# Fitting a minibinder to 3-dehydroquinate dehydratase

How can one small protein cover greasy side chains while satisfying the charges and exposed backbone around them? That is the problem at this site on 3-dehydroquinate dehydratase from Methanocella arvoryzae. Burying nonpolar surface is generally favorable, but polar groups that lose their water need new partners. All structures and binding effects described here are computed, and none is an experimental measurement.

Target sequence: MDFPPKVVASVTSKDDAKEAIALGADVVEVRVDLVGGDGPGLVESIYYDIGCPIIVTIRPKFEGGEFDGTDAERVQLFKKLTPYADFADFELRAKNLDELLTTITGTDAVPIVSYHDFDRTPSNEEMLSIINRSVEKGAIGKLAVMPKDMTDVLRLLEITLKSKRPVCTISMGSLGQHSRLVAPVYGSLLTYGYVRRPVAPGQIRVDQLLEGLRILGLR

Starting binder, 69 residues: MIRLPVDPRDPESRRKAKRLLSLLLGDPSDPETRERYADRRAPRPNPEVRRRAEEYLREAEREYERRRR

The binder's first helix lays leucines against target Phe3, Phe87, Val110 and Ile140, while its Arg15 and Lys16 hydrogen-bond to target backbone around Thr107. Its second helix meets the target loop from Gly51 to Pro53.

## Candidate 1: G26A

The G26A edit is predicted to stabilize the complex. This binder residue lies in the loop after the first helix, and its backbone hydrogen-bonds to target Lys6 as either glycine or alanine. With the contact unchanged, the benefit may be conformational: alanine restricts the backbone, so the loop could have less freedom to lose on binding. The edit is carried forward.

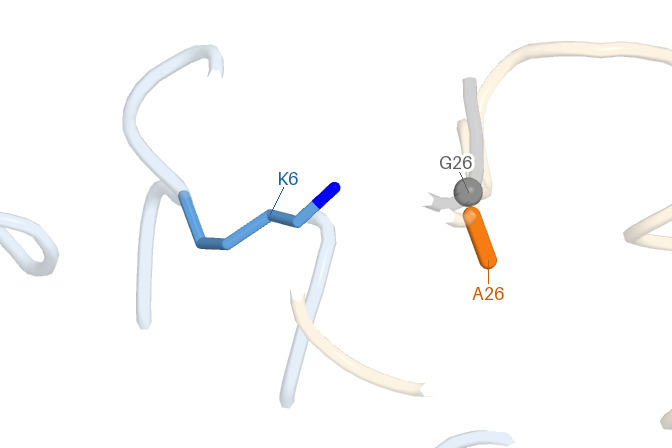
G26A beside target Lys6, with the old side chain in gray, the new one in orange and target residues in blue. Only one of the repeated predictions is pictured each time, with dashes for its possible hydrogen bonds; the text counts only contacts that most of the models share.

## Candidate 2: Y37W and A38R

For Y37W with A38R, the predicted outcome is a slight gain of affinity. In the binder's second helix, Trp37 keeps the tyrosine's packing against target Cys52 and Pro53 and also reaches target Asp86. Arg38, like the alanine before it, only grazes target Ile50 and Gly51. The larger ring is a plausible contributor, but this candidate cannot separate the two edits. Both are kept.

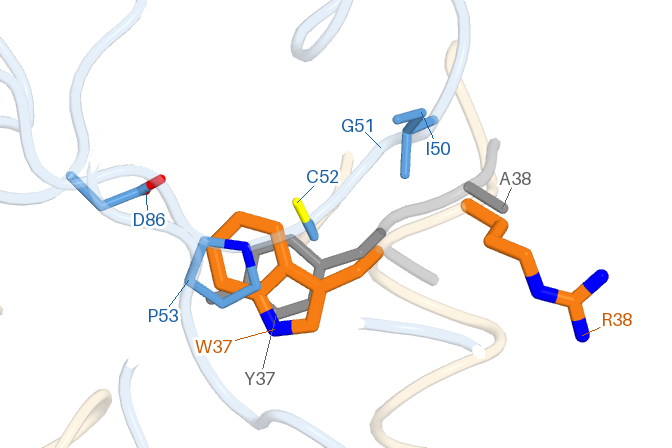
Y37W and A38R with target Ile50, Gly51, Cys52, Pro53 and Asp86.

## Candidate 3: S13E

Swapped into the best design so far, S13E slightly impairs predicted binding. Neither residue at this first-helix position makes a lasting target contact. Next door, however, binder Glu12 loses its contacts with target Thr105 and Gly106, amid other gains and losses. The added negative charge may disturb that neighbor. Ser13 stays.

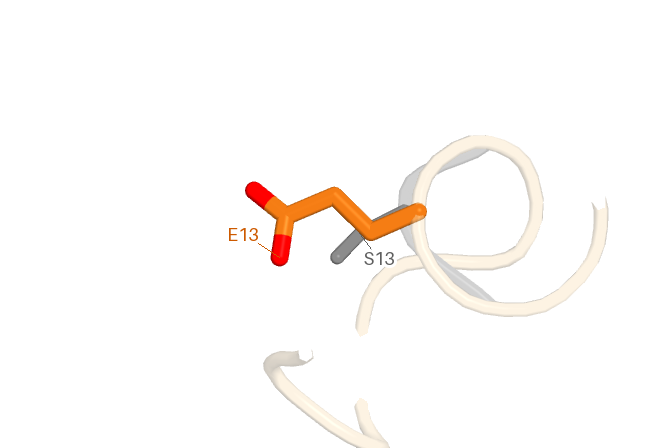
S13E, with no target residue close enough to be drawn.

## Candidate 4: W37Y

Judged against the best design so far, the W37Y variant's modelled hold on the target is slightly looser. Tyrosine rests against target Gly51, Cys52 and Pro53 but no longer reaches Asp86. Because binder Arg38 remains, this reversal isolates the ring and suggests a small advantage for tryptophan in this setting. Trp37 is retained.

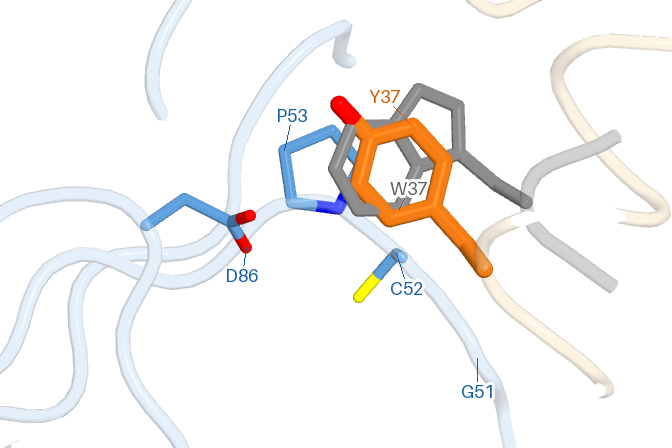
W37Y with target Gly51, Cys52, Pro53 and Asp86.

## Candidate 5: R34H

R34H is predicted to leave binding about level with the best design so far. From the second helix, binder Arg34 forms a salt bridge with target Asp26 and hydrogen-bonds to the backbone of target Gly24 and Ala25. The shorter histidine simply hydrogen-bonds to Asp26. Exposed polar contacts compete with water, which may explain why the richer network brings no clear advantage. The edit is not adopted.

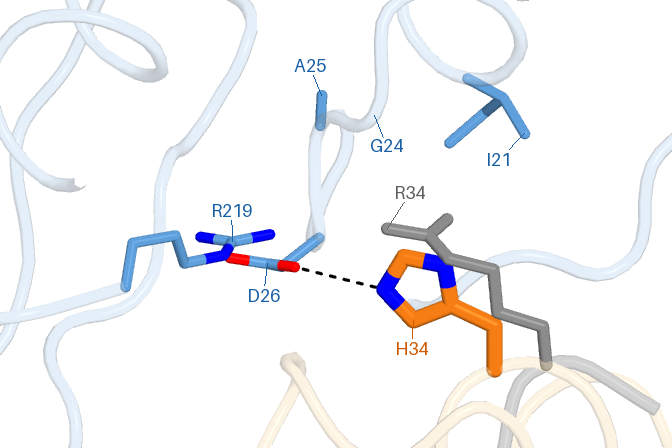
R34H with target Ile21, Gly24, Ala25, Asp26 and Arg219.

## Candidate 6: L25R

In the prediction, L25R destabilizes the complex. Binder Leu25, at the end of the first helix, lies against target Phe3, and arginine touches the same ring. A retained contact need not be an equivalent one: arginine brings a flexible, charged side chain to a nonpolar surface, probably a poorer match. Binder Ile2 also loses its contact with that phenylalanine. Leu25 stays.

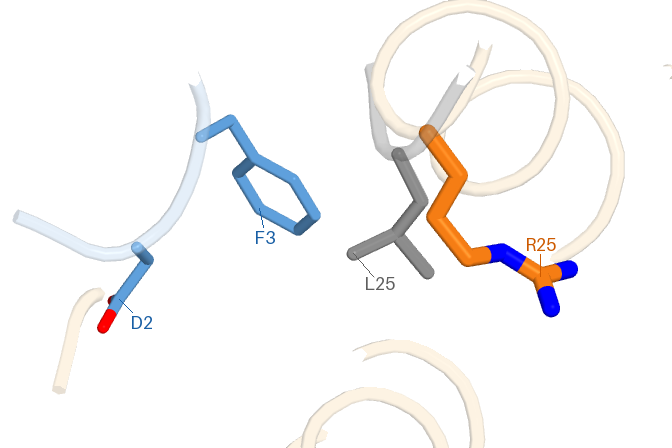
L25R with target Asp2 and Phe3.

## Candidate 7: R38A

For R38A, the predicted outcome is essentially no change in affinity. Binder Arg38 only skims target Ile50 and Gly51, while alanine makes a backbone-to-backbone hydrogen bond with Gly51, which needs no long side chain. Together with candidate 4, this points to tryptophan as the likelier source of candidate 2's slight gain. The best design so far keeps Arg38.

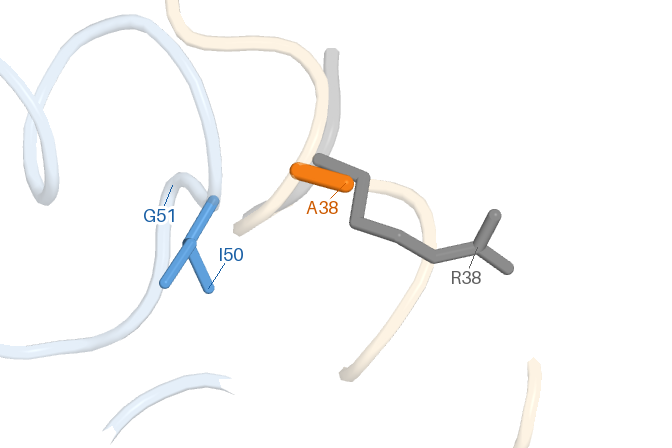
R38A with target Ile50 and Gly51.

## Candidate 8: W37I

Introduced into the best design so far, W37I impairs computed binding. The tryptophan's contacts with target Cys52, Pro53 and Asp86 give way to isoleucine contacts with target Ile21 and Ile50. Hydrophobicity alone therefore seems insufficient. Both aromatic residues tried here cover target Cys52 and Pro53, which a short, branched side chain apparently cannot do. The edit is dropped.

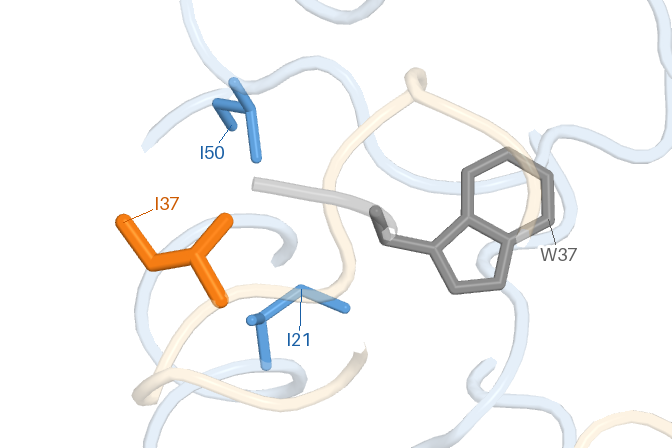
W37I with target Ile21 and Ile50, the old binder laid onto the new pose.

## Candidate 9: P28I and R34L

With P28I and R34L, the predicted hold is neither clearly firmer nor looser than that of the best design so far. In the binder's loop, Pro28 touches target Pro4, Lys6, Asp26 and Arg219; isoleucine keeps only Asp26 and adds Pro53. Binder Leu34 gives up the arginine's polar network and merely brushes target Ile21, Gly51 and Cys52. The edits could each be neutral or could offset each other. Neither is kept.

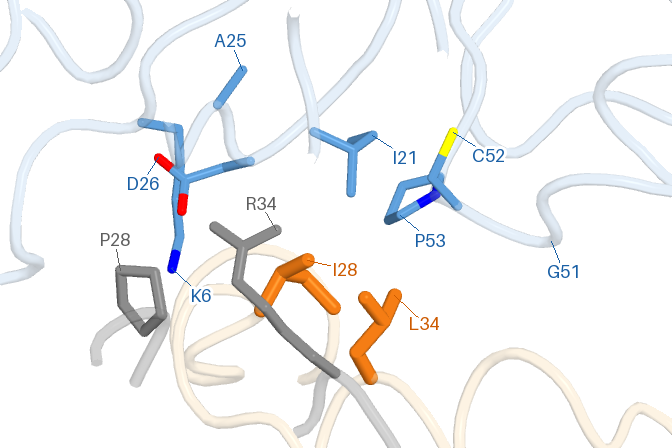
P28I and R34L with target Lys6, Ile21, Ala25, Asp26 and Gly51 to Pro53.

## Candidate 10: S22I

Against the best design so far, S22I is predicted to make a better binder. Neither serine nor isoleucine at this first-helix position touches the target consistently, so contacts do not explain the result. Isoleucine might improve the binder's internal packing and steady the helix that presents its leucines. The edit is carried forward.

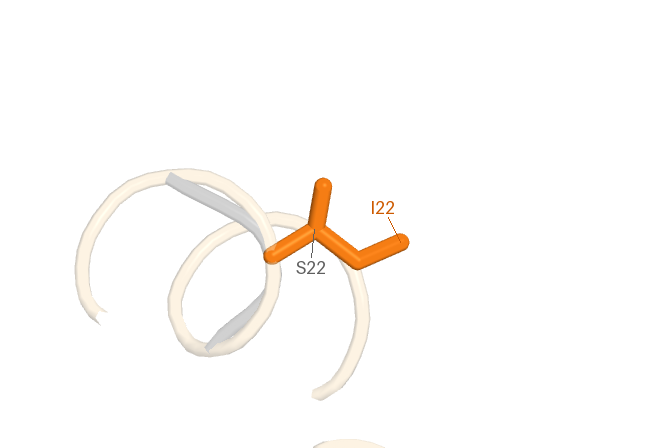
S22I, with no target residue near enough to appear.

## Candidate 11: L4Q and R38N

Together, L4Q and R38N destabilize the modelled complex. Leu4, in the binder's opening loop, lightly touches target Arg165 and Pro166, whereas glutamine grazes only Pro166. Binder Asn38 remains at the fringe of the target loop around Gly51. Elsewhere, binder Ile2 loses contact with target Lys164, and binder Arg15 loses its salt bridge to target Asp108. The cost may be indirect and cannot be assigned to either edit. Both are discarded.

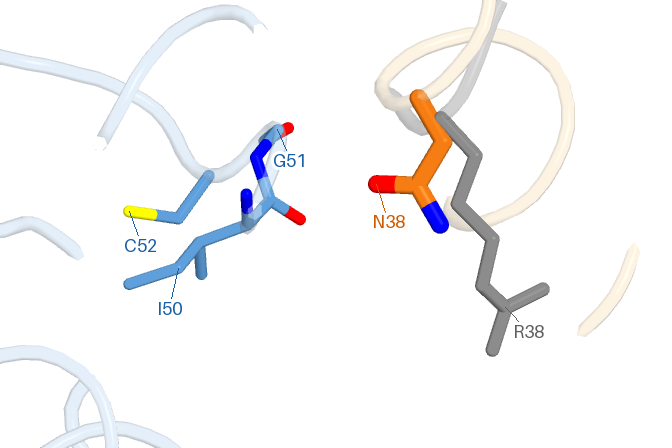
R38N with target Ile50, Gly51 and Cys52.

## Candidate 12: L4V and R15Y

For L4V with R15Y, predicted affinity is about the same. Binder Val4 stays in marginal contact with target Pro166. On the first helix, Arg15 lies against target Gly106, hydrogen-bonds to the Thr107 backbone and pairs with Asp108. Tyrosine instead packs against and hydrogen-bonds to target Asp108, which may compensate for the lost salt bridge. Neither edit is adopted.

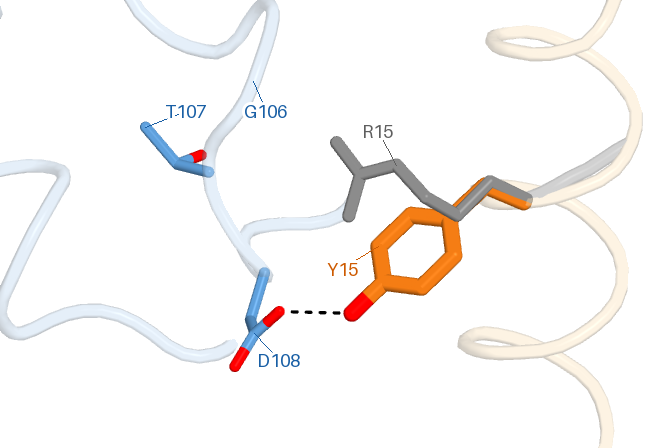
R15Y with target Gly106, Thr107 and Asp108.

## Candidate 13: P28Y

Placed in the best design so far, P28Y boosts predicted binding. Tyrosine preserves the proline's contacts with target Lys6 and Asp26 and extends to Pro53. Isoleucine also reached target Pro53 in candidate 9, but lost Lys6 and came with another edit. A broad ring with a polar tip may be better suited to spanning this mixed surface. Tyr28 is carried forward.

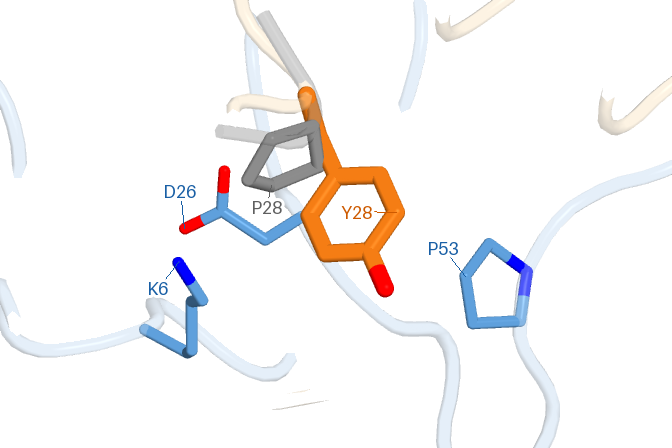
P28Y with target Lys6, Asp26 and Pro53.

## Candidate 14: I2Y and L20Q

With I2Y and L20Q, the predicted hold is far looser than that of the best design so far. Beforehand, binder Ile2 rests against target Phe3, Lys164 and Pro166, and binder Leu20 against target Val110, Ala139 and Ile140. The edited binder cannot be placed reliably, so its new contacts are unknown. A polar amide could be costly in that greasy patch, and tyrosine could crowd the opening loop; either or both may be responsible. Neither is kept.

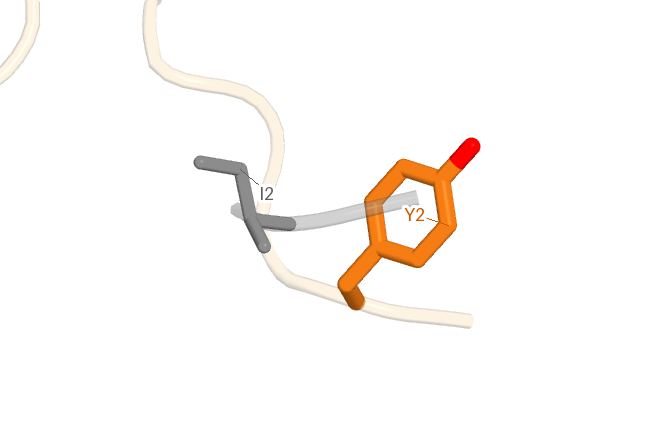
I2Y, with the old binder laid onto the new pose and no target residue close enough to be drawn.

## Candidate 15: L23R

Compared with the best design so far, L23R is predicted to make a poorer binder. On the first helix, Leu23 sits against target Asp86 and Phe87. Arginine keeps those contacts, reaches target Val110, forms a salt bridge with Asp86 and hydrogen-bonds to the backbone of Asp86 and Asp108. Meanwhile, binder Arg15 loses its grip on target Gly106 and Thr107. That disruption, plus the cost of stripping water from a charge, may outweigh the new bonds. Leu23 stays.

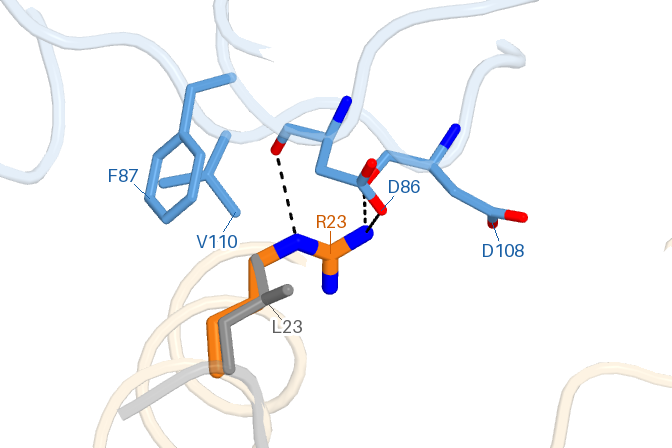
L23R with target Asp86, Phe87, Asp108 and Val110.

## Candidate 16: W37Y

W37Y, now made alongside binder Ile22 and Tyr28, leaves the predicted stability of the complex about unchanged. Tyrosine again covers target Gly51 to Pro53, giving up tryptophan's Asp86 contact and its hydrogen bond to the Cys52 backbone. The same edit was slightly unfavorable earlier, so tryptophan's advantage appears small and may depend on context. Trp37 remains.

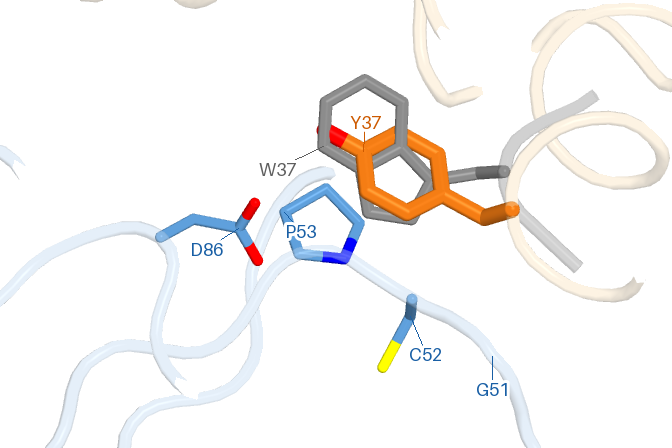
W37Y beside target Gly51, Cys52, Pro53 and Asp86.

## What this target wants from a binder

The best design overall is candidate 13, which carries S22I, G26A, P28Y, Y37W and A38R. It is predicted to bind far better than the starting design, and its interface is modelled with confidence.

Final sequence: MIRLPVDPRDPESRRKAKRLLILLLADYSDPETRERWRDRRAPRPNPEVRRRAEEYLREAEREYERRRR

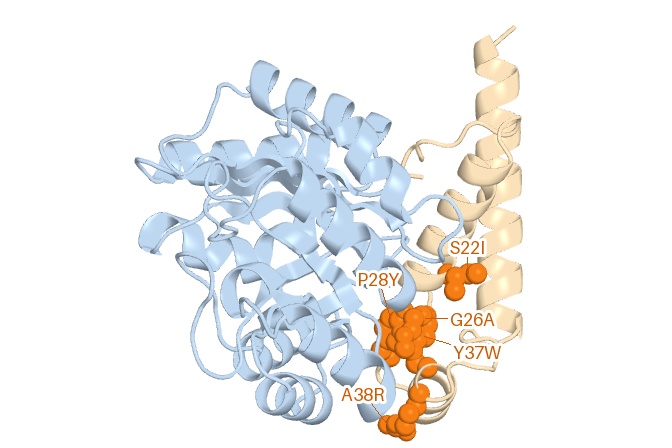
The whole final complex, with the target in pale blue, the binder in pale orange and side chains that differ from the start as orange spheres.

The predictions favor a nonpolar face on the binder's first helix: Leu20 against target Val110, Ala139 and Ile140, Leu23 against target Phe87, and Leu21, Leu24 and Leu25 around target Phe3, joined by binder Ile2. Beside this face, binder Arg15, Lys16 and Arg19 supply hydrogen bonds to target backbone, and the arginines pair with target Asp108 and Asp86. Of these three, only position 15 was varied, and it tolerated tyrosine in a paired edit.

They also favor aromatic rings near target Pro53, with tyrosine at binder position 28 and tryptophan or tyrosine at 37. Alanine at 26 and isoleucine at 22 improve predicted binding without adding contacts, perhaps by steadying the binder. Positions 34 and 38 appear less demanding, accepting histidine and alanine respectively.

The predictions argue against arginine at binder positions 23 and 25, isoleucine at 37 and, mildly, glutamate at 13. They also disfavor L4Q with R38N and, most strongly, I2Y with L20Q. Overall, they favor keeping the central face nonpolar, even where a charged replacement offers more contacts.